The target is the TIGR04076 family protein from Tremellales, possibly one domain of it: MSSRTFQLYDLRVEVQSPKDSRPMLCSSQPGDYFELKGEVLTLPPGQGFSVYSLGSVLPLLPAKQRSTSQADWMSREDVLACPDPACGSTMKVIRTAVSTWEQKETGEVVLLEKKAL
The starting binder is a 71-residue minibinder: NEEYDNLLGLYQYTMRIFAATMAFFRALIRMLIRNGGPKRHLRMAKATYRHLKRTRRMFQRNMDAQLRELQ

The two are predicted to dock like this:
């Protein structure tokens, strides 16, 4: 048992319409999204994503890609507010896949399994 | 223990990303004030900075609580 295993999640960050009476004031549309697979962020062809919305969630993304305890707020909280306080939209952080990796004693990192969620 | 050390590492790493991201938006705010720009862009840059500051505080409270649970 000289190697270590670890998990990383793929993420989708998706804009959601307001659930309350507040208006949607951002330039995004409900359903606009980006994906984060490993270190790579992608957008659907022809779709943008607000740099302010991205900036507001960016520091949390590496933490959301990693498993923590089930009681952990990071593991459970998947809805984030728009950075504009007057805007009623939210962003949902969805884990879309999990990869299990092994780091060998040699330093080599090998994918063991990937499962869609 | 190993779980504690892993969580502490993630905590410290995430705090560095918050610091870098907040520094970026602080510089953007200064640039927009100095050089001019649409009022909406300045408002959103300021709002984003404040949002990051609030989120960082919530993240820190959560991480501190989890680390206590693992001791």
């Amino acid at each position: 048992m000289s190697s270590r295993t670890f998990q990383l999640y793929d993420l989708r960050v998706e804009v959601q319409s307001p659930k309350d009476s507040r208006p949607m004031l951002c330039s995004s549309q409900p359903g606009d999204y980006f994906e984060l697979k490993g270190e790579v962020l992608t957008l659907p062809p022809g779709q943008g994503f607000s740099v302010y919305s991205l900036g507001s969630v960016l520091p949390l993304l590496p933490a959301k890609q990693r498993s923590t305890s089930q009681a952990d707020w990071m593991s459970r909280e998947d809805v984030l507010a728009c950075p504009d306080p007057a805007c009623g939209s939210t962003m949902k952080v969805i884990r879309t896949a999990v990869s299990t990796w092994e780091q060998k004693e040699t330093g080599e990192v090998v994918l063991l399994e990937k499962k869609a969620l | 223990n190993e779980e504690y050390d892993n969580l502490l590492g993630l905590y410290q790493y995430t705090m560095r990303i918050f610091a870098a991201t907040m520094a970026f938006f602080r510089a953007l705010i200064r640039m927009l004030i100095r050089n001019g720009g649409p009022k909406r862009h300045l408002r959103m840059a300021k709002a984003t900075y404040r949002h990051l500051k609030r989120t960082r505080r919530m993240f820190q409270r959560n991480m501190d609580a989890q680390l206590r649970e693992l001791q």
Every structure and every outcome below is a computed prediction; no binding has been measured in an assay.

The first mutant carries R40Q, on helix 2 of the binder. Computationally, it binds about as well as the starting design, which therefore stays the reference. R40 only grazes target residues L25, C26 and S27, and Q40 keeps just a light touch on L25. The substitution removes a positive charge, but a side chain so loosely engaged probably has little to lose. Elsewhere, binder M58 comes to rest against target W73.

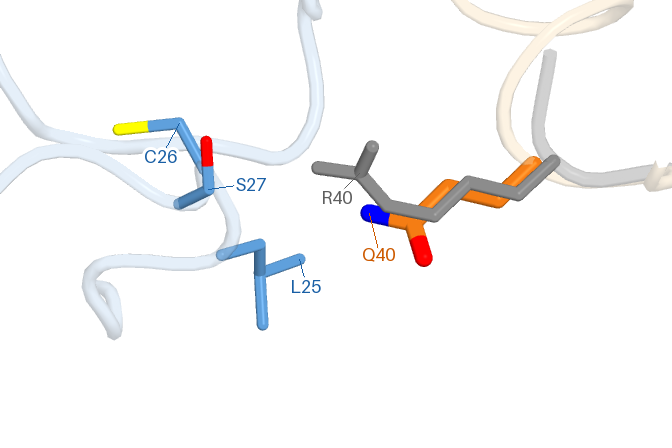
Close-up of R40Q, with the old side chain in gray, the new one in orange and target residues L25, C26 and S27 in blue. Each close-up shows one of several predicted models, with close polar atoms joined by dashes; a bond that most other predictions lack is treated as absent in the text.

Next comes T14S, on helix 1. Applied to this binder, it yields a much tighter predicted binder of the target, and the T14S mutant becomes the reference. The direct change is small: T14 lightly touches target P59 and A63, while S14 lightly touches P59 and P62. Around it, binder L10 gains contact with P62 and T21 with G55, while H51 loses S56. Serine is threonine without a methyl group, so a smaller side chain may simply suit this crowded stretch better. The contacts alone hardly account for so large a predicted effect.

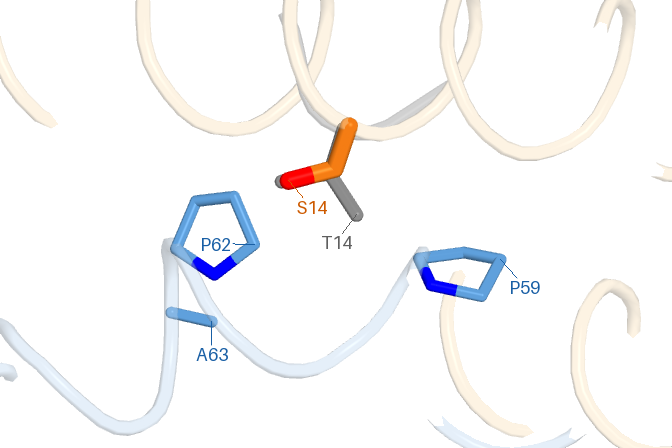
Close-up of T14S beside target residues P59, P62 and A63.

The next mutant carries E69A, near the end of helix 2. Per the model, binding relative to the reference moves neither up nor down, and E69 is retained. Neither the glutamate nor the alanine holds a steady contact with the target, so removing the charge plausibly changes little.

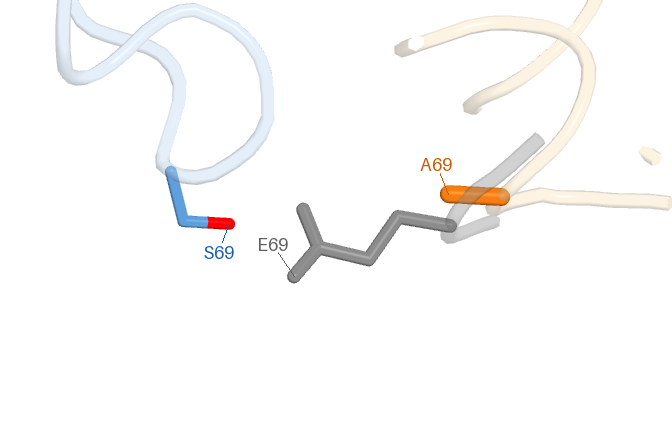
Close-up of E69A, with target residue S69.

A triple mutant follows: F18D + L28F on helix 1 and A45L on helix 2. My guess, from the model, is that this set weakens binding severely, and the reference is unchanged. In the reference, F18 lies against target P59 and L60, while L28 and A45 each lightly touch Y52. The model finds no reliable bound arrangement for the mutant, so there are no new contacts to interpret. An acidic side chain is a poor match for the nonpolar surface that F18 covers, which may contribute, but the three substitutions are not separated.

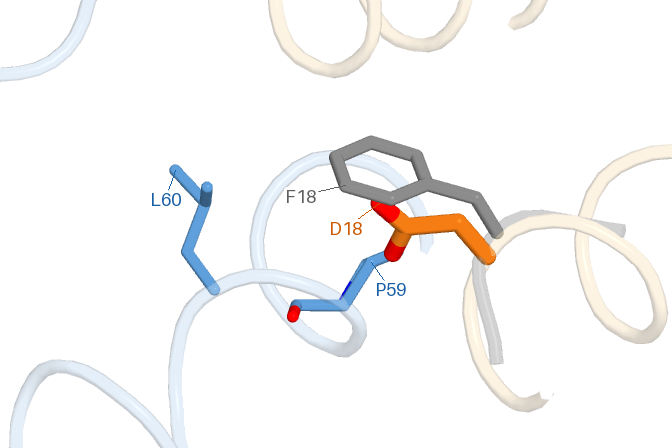
Close-up of F18D, laid onto the earlier design's pose, with target residues P59 and L60.

Another triple mutant combines E2W + L7R on helix 1 with R40Y on helix 2. Computationally, it compares favorably with the reference, a plain improvement, and all three substitutions are carried forward. E2 has no steady contact, whereas W2 rests against target R4. L7 merely brushes T68, and R7 sits against it more firmly. R40 hydrogen-bonds to the backbone of L25; Y40 instead contacts C26 and hydrogen-bonds to the backbone of S27. Binder H41 also gains a hydrogen bond to Y52. Larger side chains at positions 2 and 7 may reach the target more easily, but nothing here shows which substitution drives the predicted gain.

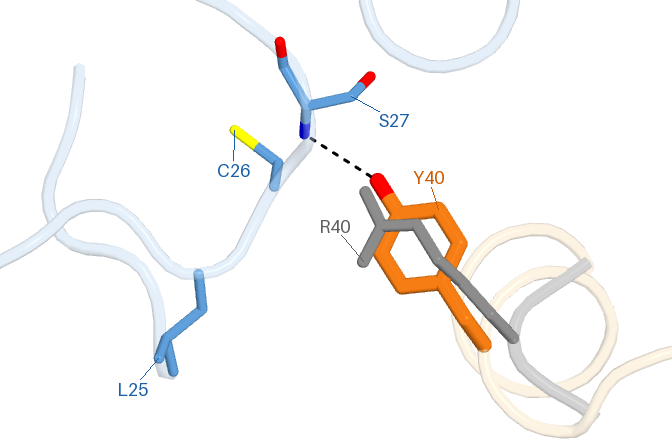
Close-up of R40Y, with target residues L25, C26 and S27.

The next mutant joins F25Y on helix 1 to R43F + T48S on helix 2. Together they yield a far looser predicted binder of the target, so the reference stands. Y25 keeps the contacts of F25 with target Y52 and G55 and adds a hydrogen bond to the backbone of V51. R43 forms a salt bridge with target D84, which F43 can only lie against. T48 sits against Y52, S56 and P83, while S48 just skims Y52 and P83. Binder Y40 also loses C26, and L52 loses S56. Giving up the charge pairing with D84 is one likely contributor, though the trial cannot isolate it.

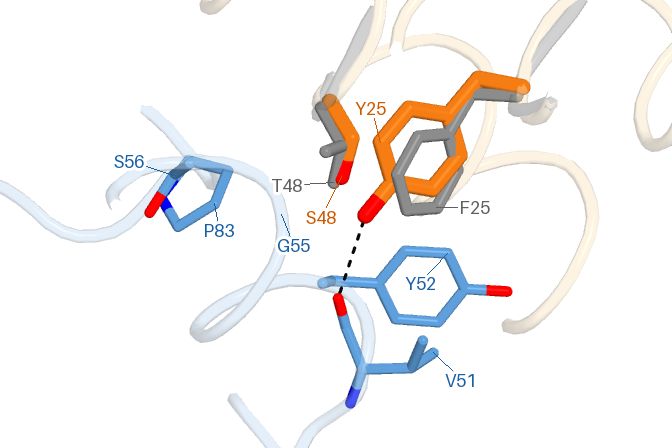
Close-up of F25Y and T48S, with target residues V51, Y52, G55, S56 and P83.

A47N, on helix 2, is tried alone. Per the model, binding stays level with the reference, and A47 is kept. A47 lightly touches target P83, D84 and P85; N47 settles against P85 alone. Meanwhile, Y40 loses both its contact with C26 and its hydrogen bond to the backbone of S27. Since predicted binding holds, those Y40 interactions do not look indispensable by themselves.

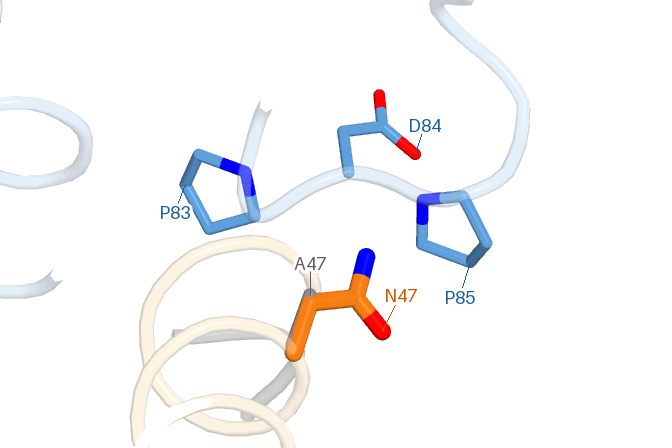
Close-up of A47N, with target residues P83, D84 and P85.

Next is R7V on helix 1 with H41I + F59M on helix 2. My guess, again from the model, is that the combination weakens binding greatly, and it is not carried forward. In the reference, R7 lies against target T68, H41 hydrogen-bonds to Y52, and F59 sits on M74. The mutant has no dependable predicted pose, so the fate of these contacts is unknown. Isoleucine's side chain cannot hydrogen-bond as histidine's does, which may matter at position 41, but the blame cannot be divided among the three.

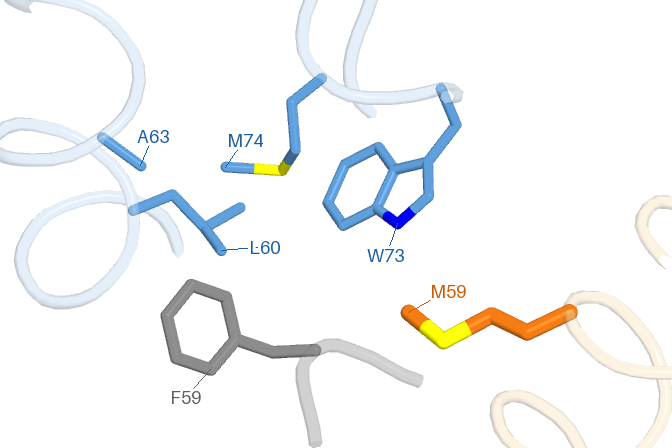
Close-up of F59M, laid onto the earlier design's pose, with target residues L60, A63, W73 and M74.

The following mutant has L28F on helix 1 and Y40F + M44A on helix 2. Computationally, it compares unfavorably with the reference, by a plain margin, and the reference remains. F28 makes fuller contact with target Y52 than L28 does. F40, lacking tyrosine's hydroxyl, loses the hydrogen bond to the backbone of S27 and the contact with C26, and only brushes L25. A44 still touches Y52 but no longer D84. The A47N mutant tolerates the same Y40 losses, so the shorter side chain at position 44 may contribute here, though this remains unproven.

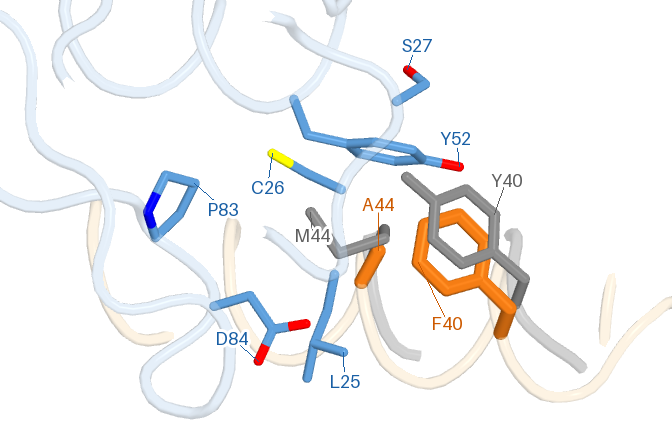
Close-up of Y40F and M44A, with target residues L25, C26, S27, Y52, P83 and D84.

W2E + S14T on helix 1 are now combined with H51M on helix 2. The set yields a far looser predicted binder of the target, and the reference is kept. E2 loses the contact of W2 with target R4. T14 returns to lightly touching P59 and A63, in place of P59 and P62. M51 makes more contacts than H51, reaching S56, A81 and C82 as well as P83. Elsewhere, T21 gains P59 and the backbone of H41 hydrogen-bonds to Y52, but L10 loses P62 and R66, and I17 loses L58. S14T reverses a substitution that was predicted to help greatly by itself, so the added methyl group is a reasonable suspect, not a proven cause. Extra contacts at position 51 clearly do not rescue the prediction.

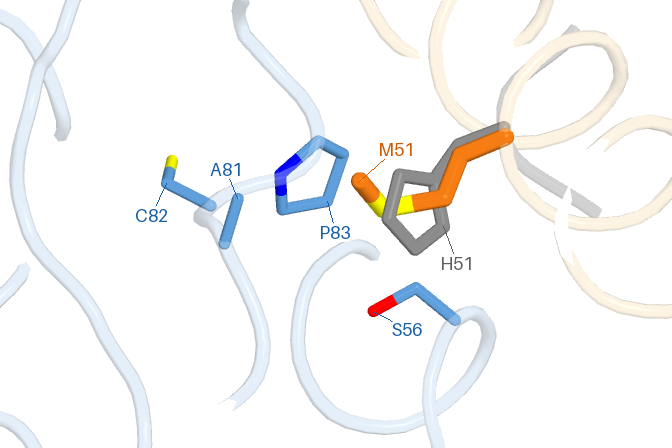
Close-up of H51M, with target residues S56, A81, C82 and P83.

T48I, on helix 2, is tested by itself. Per the model, binding moves sharply downward relative to the reference, and T48 is retained. I48 still sits against target Y52 and P83 but loses S56, while binder H41 gains contact with Y52 and H51 with S56. Isoleucine is bulkier than threonine and has no hydroxyl, so it probably suits this mixed polar and nonpolar spot less well.

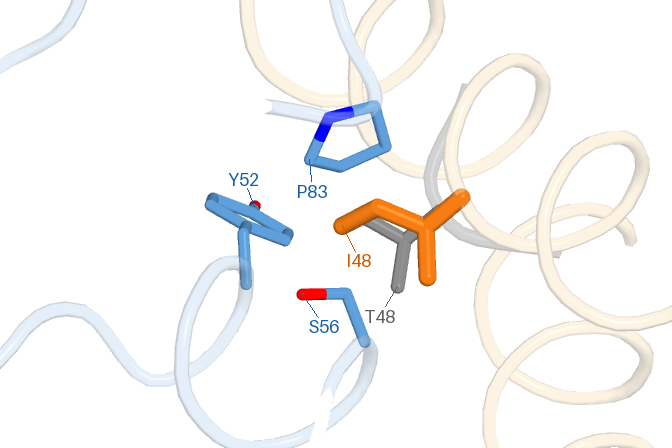
Close-up of T48I, with target residues Y52, S56 and P83.

L52M, also on helix 2, is another single substitution. My guess, following the model, is that it leaves binding essentially unchanged, so the reference keeps L52. The leucine lies against target S56 and P59; the methionine retains both and adds G55. Both side chains are nonpolar and similar in size, which likely explains the tolerance.

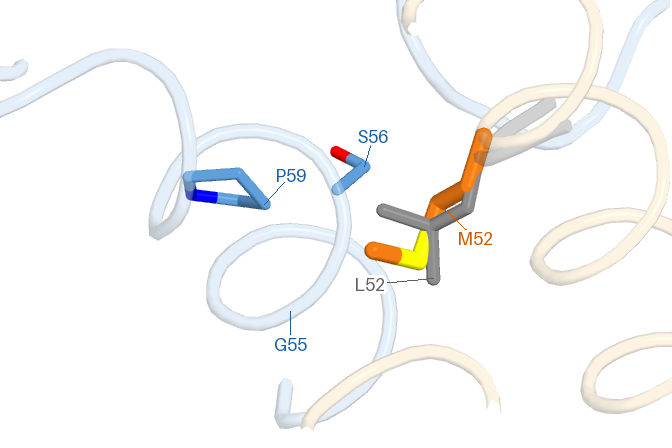
Close-up of L52M, with target residues G55, S56 and P59.

W2E, on helix 1, now appears alone. Computationally, it binds comparably to the reference, which continues with W2. The contact with target R4 disappears, as does that of binder Y40 with C26, while N62 gains a hydrogen bond to W73. The tryptophan's contact with R4 therefore seems to add little, and W2E alone is unlikely to explain the poor prediction for its earlier combination with S14T and H51M.

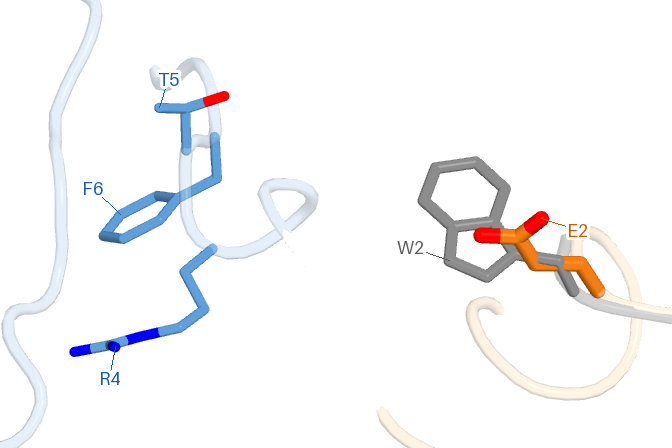
Close-up of W2E, with target residues R4, T5 and F6.

The next mutant carries F18I on helix 1 and H51Q + L52N on helix 2. It yields a far looser predicted binder of the target, and the reference holds. F18 and L52 cover nonpolar target surface, F18 against P59 and L60 and L52 against P59 and S56, while H51 sits on P83. No trustworthy pose emerges for the mutant. Polar asparagine is a less natural partner for P59 than leucine, but the three effects remain entangled.

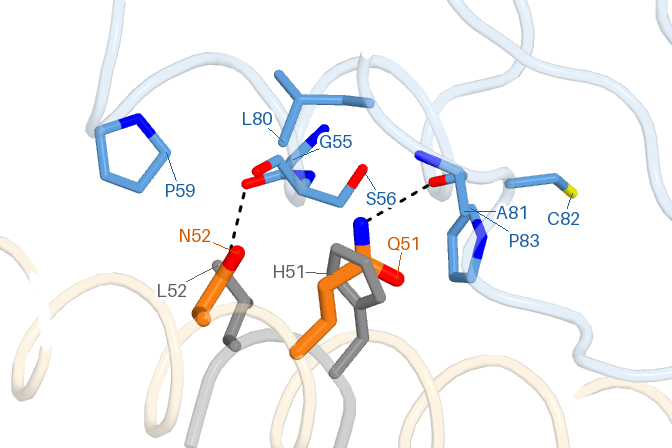
Close-up of H51Q and L52N, with target residues G55, S56, P59, L80, A81, C82 and P83.

Three helix 2 substitutions follow together: M44F + L52D + E69R. Per the model, binding falls far below the reference, which is retained. M44 contacts target Y52 and D84, L52 contacts S56 and P59, and E69 lightly touches S69. The mutant again lacks a reliable pose. A charged aspartate in place of L52 is a plausible problem, but the trial does not single it out.

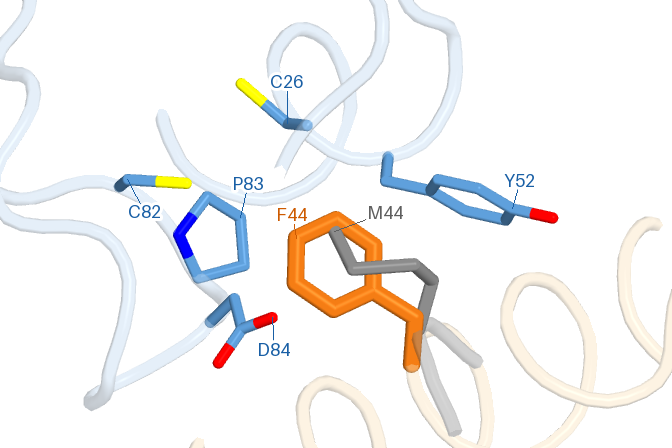
Close-up of M44F, with target residues C26, Y52, C82, P83 and D84.

H51K, on helix 2, is made alone. My guess, based on the model, is that it strengthens binding, a plain improvement, and K51 enters the reference. Lysine keeps histidine's contact with target P83. Binder N62 gains a hydrogen bond to W73, while F18 loses L60 and T48 loses P83. This tally does not explain the predicted gain, especially as the same N62 hydrogen bond appears in the W2E mutant without any benefit.

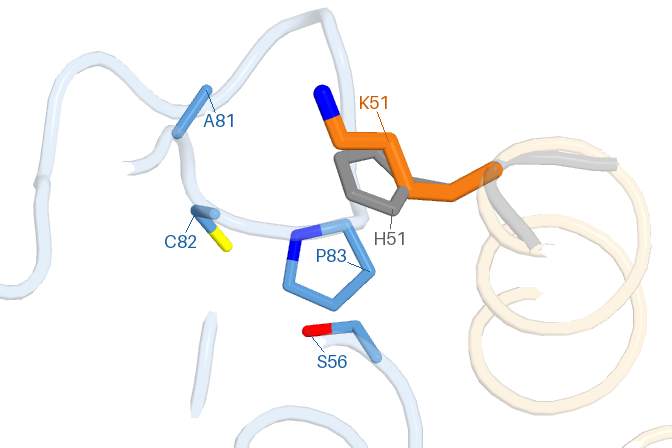
Close-up of H51K, with target residues S56, A81, C82 and P83.

Another mutant combines F18Y + F25H on helix 1 with F59D on helix 2. Computationally, it compares very unfavorably with the reference, which is unchanged. Y18 keeps the contact with target P59. H25 retains Y52 but loses G55, and D59 lies against W73 instead of M74. Binder W2 also loses R4, T21 loses G55, and N62 loses its hydrogen bond to W73. Replacing a large aromatic side chain with a small acidic one at position 59 may hurt, but the trial cannot apportion the effect.

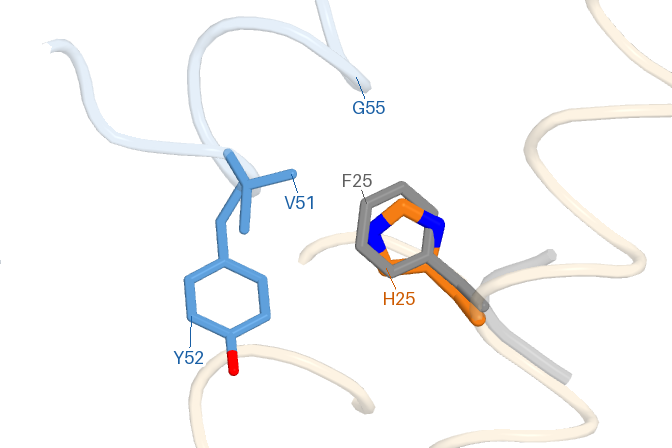
Close-up of F25H, with target residues V51, Y52 and G55.

The best design overall is the reference containing T14S, E2W, L7R, R40Y and H51K, predicted to bind far more tightly than the starting design: NWEYDNRLGLYQYSMRIFAATMAFFRALIRMLIRNGGPKYHLRMAKATYRKLKRTRRMFQRNMDAQLRELQ

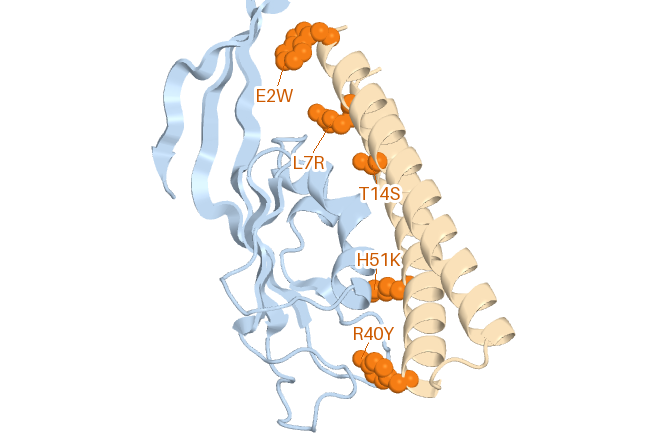
The whole final complex, with the target in pale blue, the binder in pale orange and the side chains that differ from the start as orange spheres.

For this target, the predictions favor two binder helices presenting a mostly nonpolar face with polar contacts around it. On helix 1, L10, Y13, I17 and F18 cover target L58, P59, P62, A63 and R66, while F25 sits against Y52 and G55. Large nonpolar or aromatic side chains are the sensible default there; every change tried at F18 or F25 belongs to a combination predicted to do much worse, so neither position is tested alone. Position 14 favors small serine, the clearest single gain.

On helix 2, position 52 wants a nonpolar side chain: leucine and methionine are predicted equivalent, while asparagine and aspartate occur only in failing combinations. T48 is best left alone, since isoleucine by itself is strongly unfavorable and serine appears only in a poor combination. Lysine is favored at position 51. It is also prudent to keep R43, which pairs with D84, along with H41, M44 and F59, although their replacements were never isolated.

Positions 2, 47 and 69 look more forgiving: W2E, A47N and E69A are each predicted neutral alone. R7 and Y40 arrived with W2 in a favorable set, so their separate value is unsettled. The main things to avoid are acidic groups on the nonpolar face, extra bulk at position 48, and the assumption that more contacts must mean tighter predicted binding.